Client: My target is ribonuclease VapC22, from the PVC group, or possibly one domain of it: MIVADTHVVIWDALEPGKLSTAAKRALTQADRTDGILICEITLWEIAMLMKKKRLAVDADYQTFIDLVLQSRNYILQNLTPAIADASVNIDLGKNKDPADHIIAATAQIKGVSLISADNLIQTSLAVKTIW

My starting design is a 67-residue minibinder: DEAELFLELIKIFREFEKFVSPEIARLFLRLPERFKKNGFFDSSSFSKVIKIFRRLVDFKRSKKGQQ

Predicted starting complex, target first:
Amino acid sequence: MIVADTHVVIWDALEPGKLSTAAKRALTQADRTDGILICEITLWEIAMLMKKKRLAVDADYQTFIDLVLQSRNYILQNLTPAIADASVNIDLGKNKDPADHIIAATAQIKGVSLISADNLIQTSLAVKTIW
Amino acid sequence: DEAELFLELIKIFREFEKFVSPEIARLFLRLPERFKKNGFFDSSSFSKVIKIFRRLVDFKRSKKGQQ
Repeated sequence: MIVADTHVVIWDALEPGKLSTAAKRALTQADRTDGILICEITLWEIAMLMKKKRLAVDADYQTFIDLVLQSRNYILQNLTPAIADASVNIDLGKNKDPADHIIAATAQIKGVSLISADNLIQTSLAVKTIW
Repeated sequence: DEAELFLELIKIFREFEKFVSPEIARLFLRLPERFKKNGFFDSSSFSKVIKIFRRLVDFKRSKKGQQ
């Protein structure tokens, strides 16, 4: 089981060539086994990216999300009290993005690796990353 | 029986896919393959795929009518 950050979810759906070989392998393996955790905050981030036209998709948001969530063995992870508490205490260095903190805290609480291309998250000792 | 419905869906989608982006087409085609890999393609799975397909068609009609 692994956690995918927001960009990994988007790239896997729309631009798989942007994924590293290790990220592709980890996604394929988790898809076939116990699944890929996707945080609820990622659903909001995608909606905001589409609203702000930072992400262009040839479908409306709800159709796109339904496609994404049904295309792989995704497990939607809610924001629990434990994850919320961890998110405000996790040290990601100069990364101050609340969504990144929630996603990294999810991986920390679940005891699993995070697929992320973010260098600040990769160099953090708080979570194990795959890229 | 269910295999025949699956094959008909693929034929219909291949006629539609030129009206959507390659990314959306690729993503949609994962759905039948995913359900087939489980050795199972029931009416519930087929209904989900048809519902998404109709929503993609409705989106393209709305976008085309707004031009």

How does it sit?

Consultant: All the structures and binding outcomes here are computed estimates, and none has been measured. The binder's second and third helices lie against the target. Binder Ile24, Leu27, Phe28, Leu31 and Ile52 gather around target Leu67, while charged side chains reach toward target Asp12, Asp58 and Asp66. This design is the current lead, and each candidate is built on and compared with whichever design holds that place.

Client: Is binding worse or better with I24Y and R30H?

Consultant: Much worse, by prediction. Binder Ile24 fits against target Asp58 and Leu67, and binder Arg30 forms a salt bridge with target Asp12. The candidate has no reliable placement on the target. Tyrosine may be too bulky there, but the two mutations can't be judged separately.

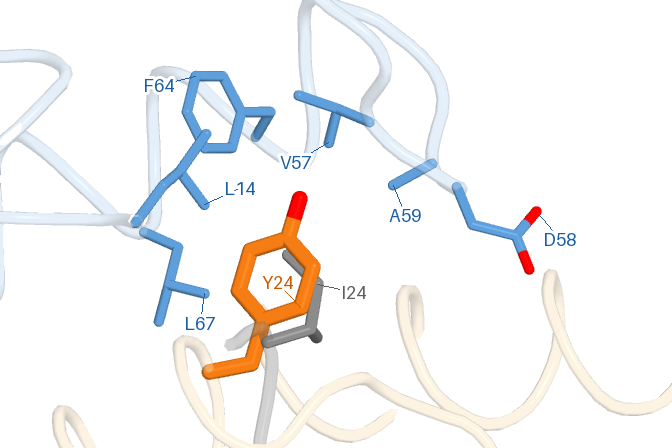
I24Y near target Asp58 and Leu67, with the old side chain gray, the new one orange and target residues blue. Here and below, any dashes link polar atoms that lie close in one sampled model; only those that persist from model to model count as bonds in the text.

Client: Does R34F represent an improvement?

Consultant: No, a predicted regression. Binder Arg34, on helix 2, donates a hydrogen bond to the backbone of target Gln70. Phenylalanine rests against target Ser71, Arg72 and Asn73 but cannot supply that bond, which probably matters at such a polar spot.

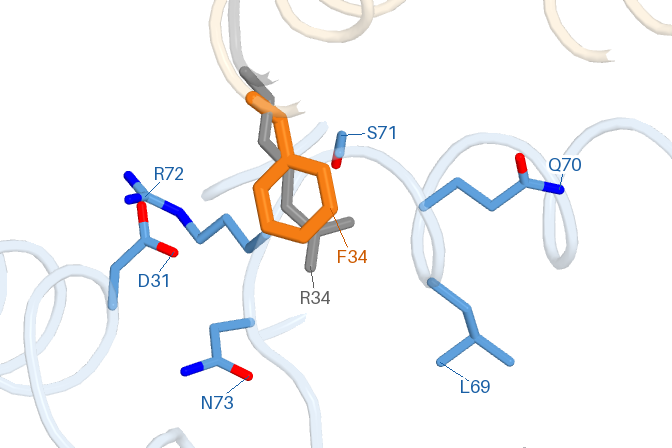
R34F beside target Gln70, Ser71, Arg72 and Asn73.

Client: I'm planning to introduce E23L and K63R. What happens to binding?

Consultant: It is expected to fall sharply. Binder Glu23, on helix 2, touches target Leu14, and binder Lys63, on helix 3, pairs with target Asp58. Leucine beside leucine and a conserved positive charge both sound reasonable, yet no credible complex emerges. The old contacts don't explain it.

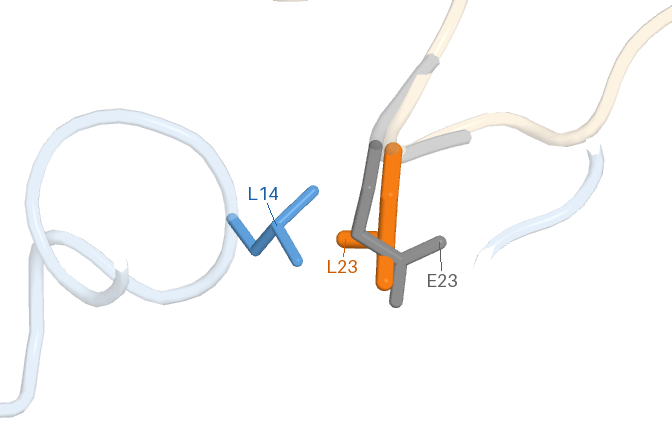
E23L next to target Leu14.

Client: Is R34Y worse or better?

Consultant: Worse, in the model. Tyrosine lies along target Gln70, Arg72 and Asn73, but its hydroxyl doesn't replace arginine's hydrogen bond to the backbone. Binder Ile52 also loses touch with target Asp66. Again, an aromatic ring seems a poor substitute for a flexible donor.

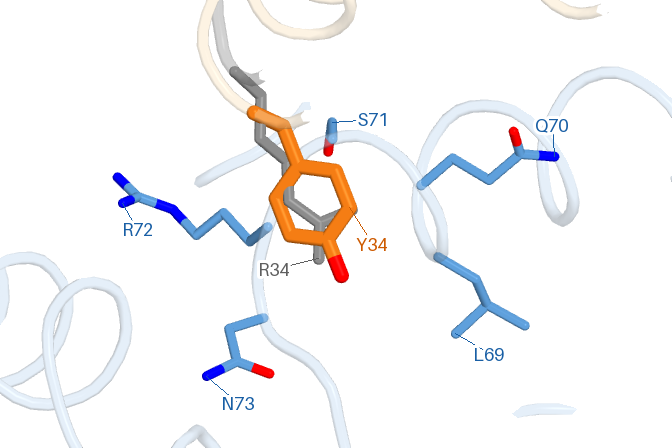
R34Y with target Gln70, Arg72 and Asn73.

Client: Does L31Q improve binding?

Consultant: No, the prediction is a large regression. Binder Leu31, on helix 2, nestles among target Leu67, Gln70 and Ser71. With glutamine, the binder finds no dependable position. Burying a polar amide beside the target's leucine probably costs hydrogen bonds to water without repaying them.

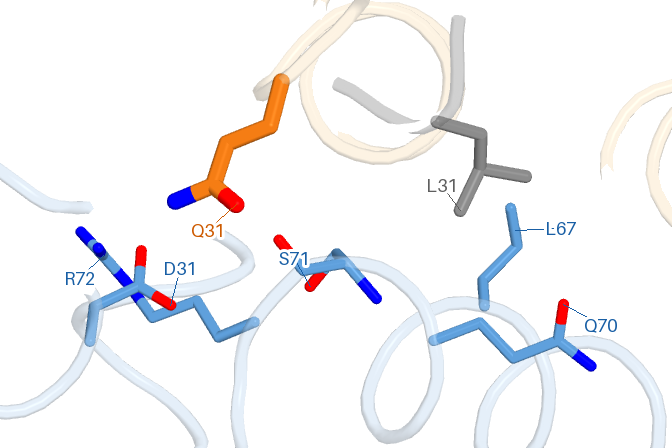
L31Q, overlaid on the earlier design's pose, near target Leu67, Gln70 and Ser71.

Client: Suppose I introduce F28Q and F35Y. What happens?

Consultant: Predicted binding drops steeply. Both sit on binder helix 2, where Phe28 meets target Leu67 and Phe35 has no consistent contact. The candidate's docking is uncertain. Removing a hydrophobic partner from target Leu67 is a plausible cause, though the added hydroxyl could contribute.

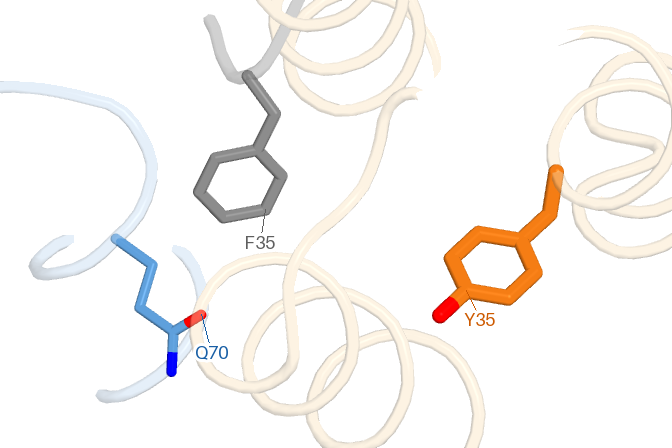
F35Y, overlaid on the earlier design's pose, near target Gln70.

Client: Is binding worse or better with S21G?

Consultant: Worse, as computed. Binder Ser21, in the loop before helix 2, touches target Asp58 and hydrogen-bonds to it through its own backbone. Glycine keeps neither interaction, although binder Lys60 now leans against that aspartate. Glycine still has a backbone, so I suspect its flexibility loosens the loop's geometry.

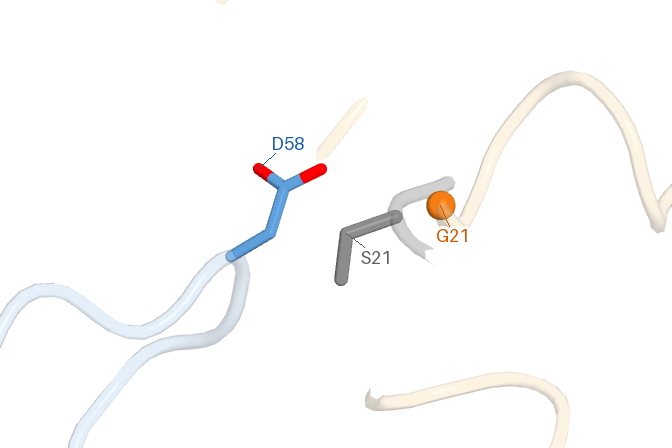
S21G beside target Asp58.

Client: Do R34Q and F59L together represent an improvement?

Consultant: No, a modelled regression. Binder Gln34 trades the bond to target Gln70 for hydrogen bonds to target Asp31 and the Ser71 backbone, and binder Lys37 gains a salt bridge to that aspartate. On helix 3, however, binder Phe59 spans target Asp58, Ala59 and Asp60, whereas leucine reaches only Ala59. The lost coverage may outweigh the new bonds, but either mutation could be responsible.

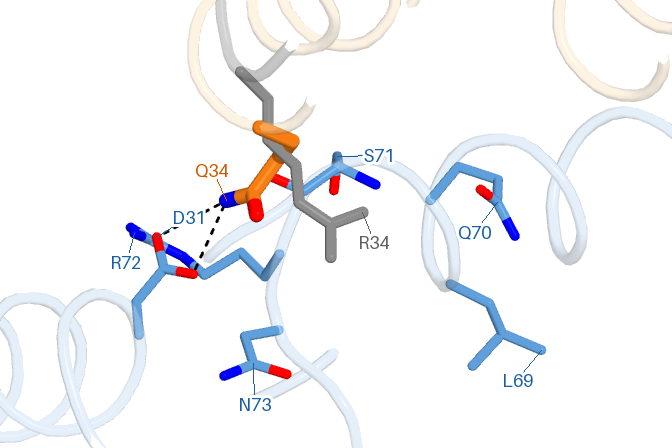
R34Q with target Asp31, Ser71 and Arg72.

Client: I'm planning on R55Y. What does binding do?

Consultant: It decreases greatly in the prediction. Binder Arg55, on helix 3, hydrogen-bonds to target Thr63 and the Gln62 backbone and forms a salt bridge with target Asp66. The tyrosine candidate has no trustworthy binding mode. A neutral, rigid ring presumably cannot serve all those partners as arginine's charged tip does.

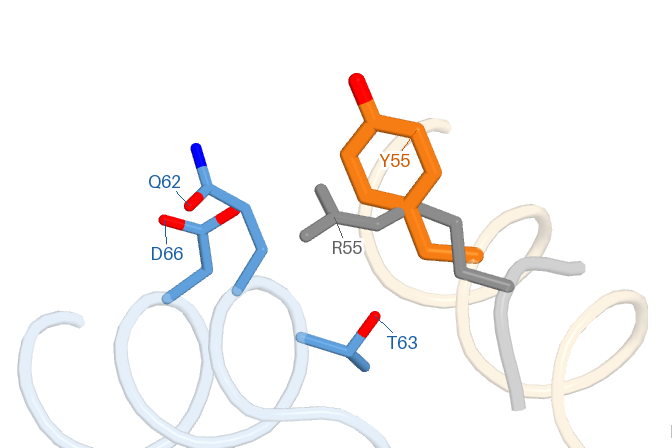
R55Y facing target Gln62, Thr63 and Asp66.

Client: Worse or better with R34L and R55Q?

Consultant: Far worse, computationally, with no convincing arrangement of the complex. Leucine at binder position 34 cannot donate to the target's Gln70 backbone, and glutamine at 55 lacks the charge to pair with target Asp66. Both positions have already suffered from single substitutions, so both may contribute.

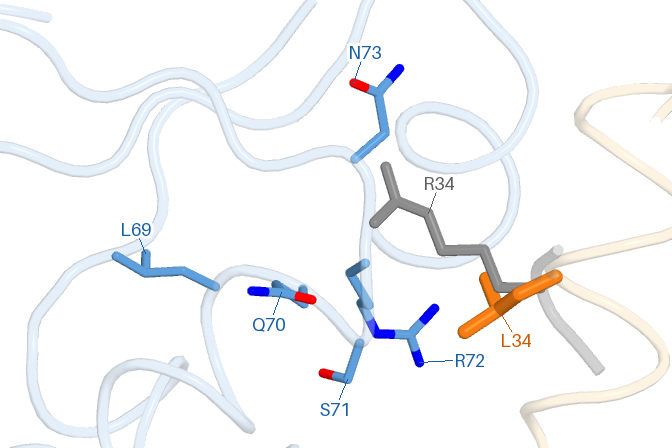
R34L, overlaid on the earlier design's pose, near target Gln70, Ser71 and Arg72.

Client: Is the candidate with F28D and I52V an improvement?

Consultant: No, a severe predicted regression. Binder Phe28 and Ile52 meet target Leu67 from helices 2 and 3, and with both changed the model cannot place the binder reliably. I suspect the charged aspartate in a hydrophobic cluster more than the shorter valine, though neither is isolated.

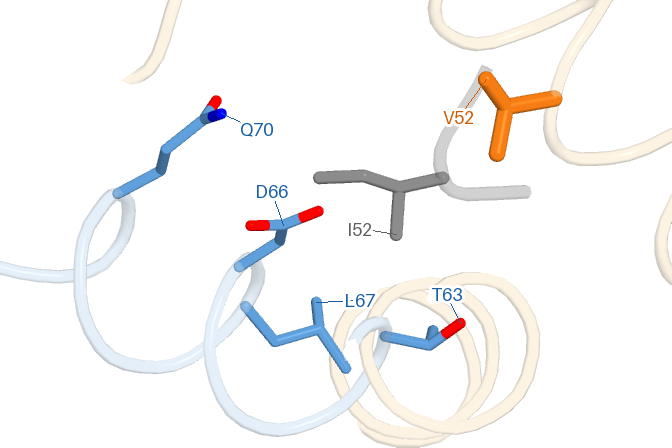
I52V, overlaid on the earlier design's pose, near target Asp66 and Leu67.

Client: What happens if I introduce E23D and I52V?

Consultant: Expected binding decreases. Binder Asp23 still touches target Leu14, while binder Val52 keeps target Leu67 but no longer reaches Asp66. Each side chain is a carbon shorter, which may loosen the fit. The complex survives with valine, adding to my suspicion of F28D. The starting design is still the current lead.

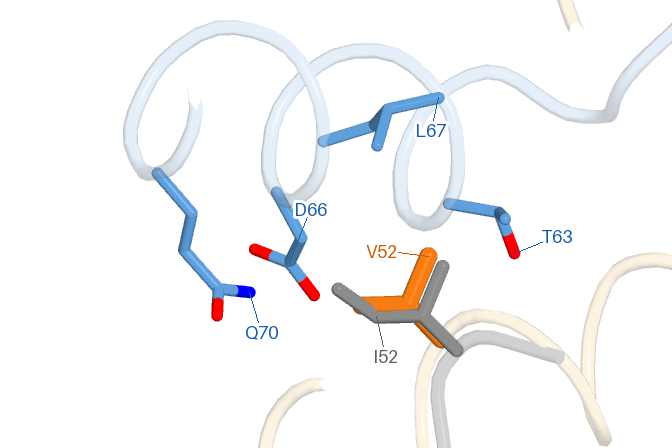
I52V beside target Asp66 and Leu67.

Client: Is binding worse or better with R30Q?

Consultant: Better, by prediction, and this becomes the current lead. Binder Arg30, on helix 2, bonds to target Asp12 and its backbone but also sits near the like-charged target Arg72. Glutamine gives up those bonds and only grazes target Ser71. Meanwhile binder Arg34 gains a salt bridge to target Asp31, binder Phe35 reaches target Gln70, and binder Ile24 meets target Val57. Some contacts lapse, including binder Leu27 with target Phe64. Relieving the repulsion may let the helix settle more favorably.

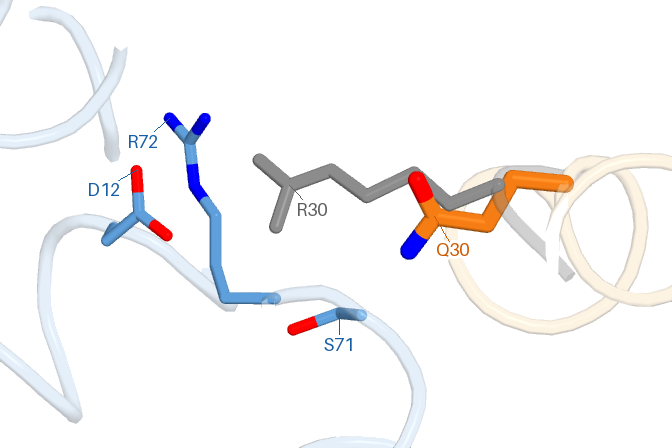
R30Q among target Asp12, Ser71 and Arg72.

Client: Does E23L alone improve on that?

Consultant: No, it is a major regression in the model. Replacing the binder glutamate beside target Leu14 leaves no well-defined complex, so this mutation is damaging without K63R. The contacts don't show why. Perhaps this position near the start of helix 2 needs a water-friendly residue, since negative charge often stabilizes a helix's beginning.

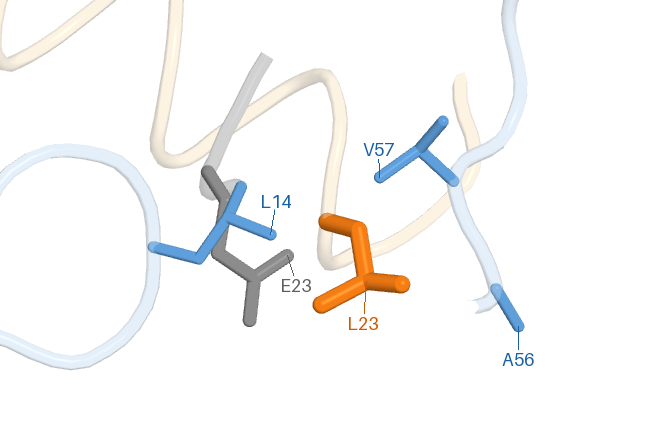
E23L near target Leu14, Ala56 and Val57.

Client: I'm planning to introduce F16L and K60Q. What happens?

Consultant: Predicted binding increases. Binder position 16, on helix 1, has no lasting target contact before or after. On helix 3, binder Gln60 replaces lysine's salt bridge to target Asp58 with a hydrogen bond. Binder Arg55 recovers its bond to the target's Gln62 backbone, while binder Ile24 leaves target Val57. With binder Lys63 already pairing with Asp58, a neutral donor may suffice, but the gain could also come from Leu16 adjusting the fold. Both mutations join R30Q in the current lead.

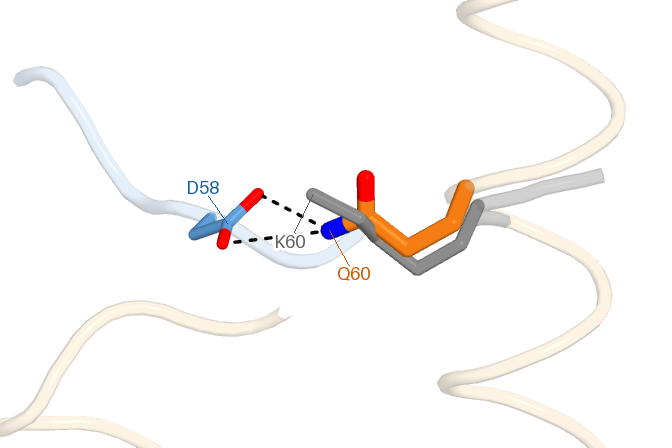
K60Q beside target Asp58.

Client: Is binding now worse or better with Q30R?

Consultant: Worse, as modelled. Restoring the binder's arginine brings back the salt bridge and backbone hydrogen bond with target Asp12, but also the proximity to target Arg72. Binder Arg26 loses its bond to the backbone of target Ala13. This supports the idea that the salt bridge costs more than it returns, so Gln30 stays.

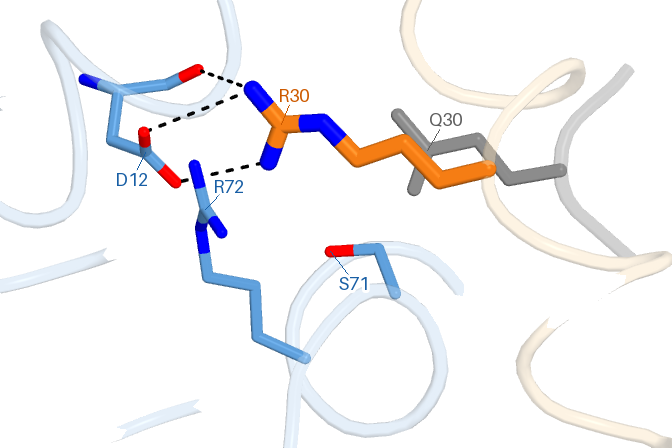
Q30R with target Asp12, Ser71 and Arg72.

Client: Does R14E represent an improvement?

Consultant: No, predicted binding is about the same. Binder position 14 is on helix 1, and neither side chain engages the target, which probably explains why reversing the charge matters so little. The current lead keeps Arg14.

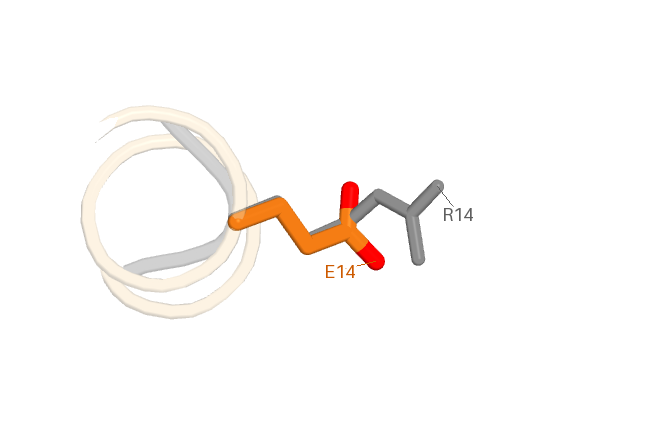
R14E, with no target residue close enough to be drawn.

Client: And if I introduce R34F and K37R?

Consultant: Computed binding falls a long way, and the binder's placement becomes unreliable. In the current lead, binder Arg34 pairs with target Asp31 and bonds to the backbones of target Gln70 and Ser71, none of which phenylalanine can do. Binder Lys37, in a loop, makes no regular contact. R34F is the likelier cause, given its earlier result, though K37R may add to it.

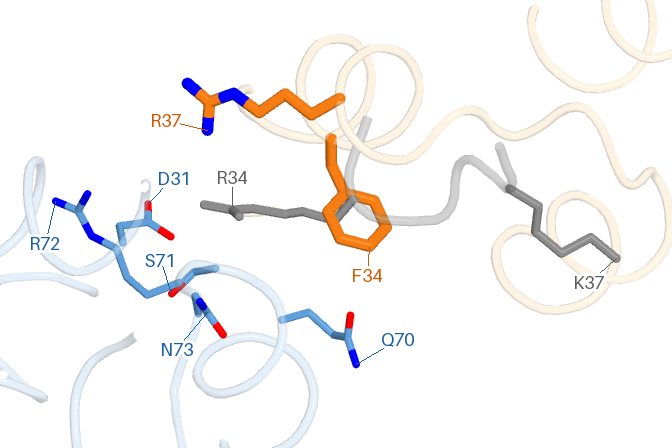
R34F and K37R, overlaid on the earlier design's pose, near target Asp31, Gln70, Ser71 and Arg72.

Client: Is binding worse or better with R55L and F59K?

Consultant: Much worse, by prediction, with no secure docking. Leucine cannot reproduce binder Arg55's polar bonds to target Gln62, Thr63 and Asp66. Lysine might seem suited to target Asp58 and Asp60, but it lacks the flat face that binder Phe59 lays across that loop. Their shares of the loss can't be separated.

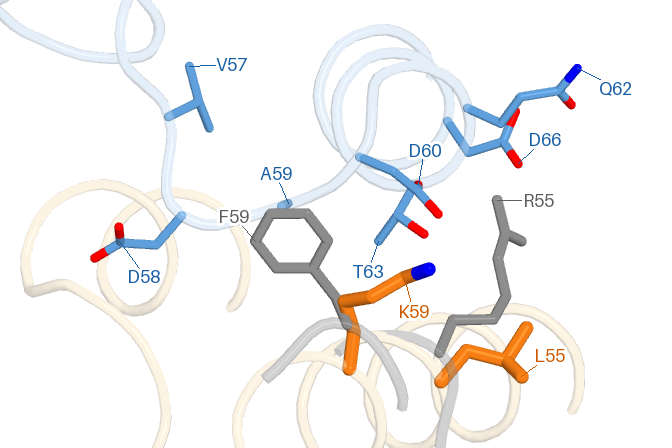
R55L and F59K near target Asp58, Ala59, Asp60, Gln62, Thr63 and Asp66.

Client: Which design is best overall?

Consultant: The one carrying F16L, R30Q and K60Q. It is predicted to bind far better than the start, with a confidently modelled interface. Its sequence is: DEAELFLELIKIFRELEKFVSPEIARLFLQLPERFKKNGFFDSSSFSKVIKIFRRLVDFQRSKKGQQ

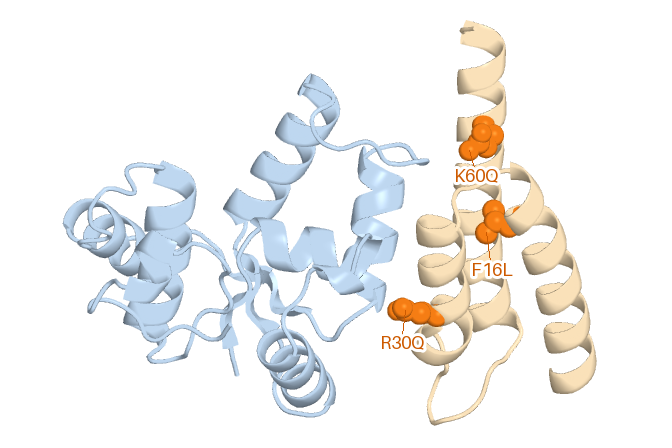
The final complex, with the target pale blue, the binder pale orange and side chains that differ from the start as orange spheres.

Client: So what does this target want from a binder?

Consultant: The predictions favor a hydrophobic center with well-placed polar groups around it. Target Leu67 is covered by binder Ile24, Leu27, Leu31 and Ile52. Keep those nonpolar, along with neighboring Phe28, since candidates with polar replacements at 28 or 31 fare badly.

Arginine is favored at binder position 55, for target Gln62, Thr63 and Asp66, and at 34, for target Asp31 and the backbone of Gln70 and Ser71. Avoid aromatic replacements at either. Around target Asp58, the favored binder residues are Ser21 rather than glycine, a broad Phe59, Lys63 and a neutral Gln60, the last supported only together with Leu16.

Finally, the predictions prefer glutamate to leucine at binder position 23, and glutamine at 30. Avoid arginine there, close to target Arg72, even though it offers a salt bridge to target Asp12.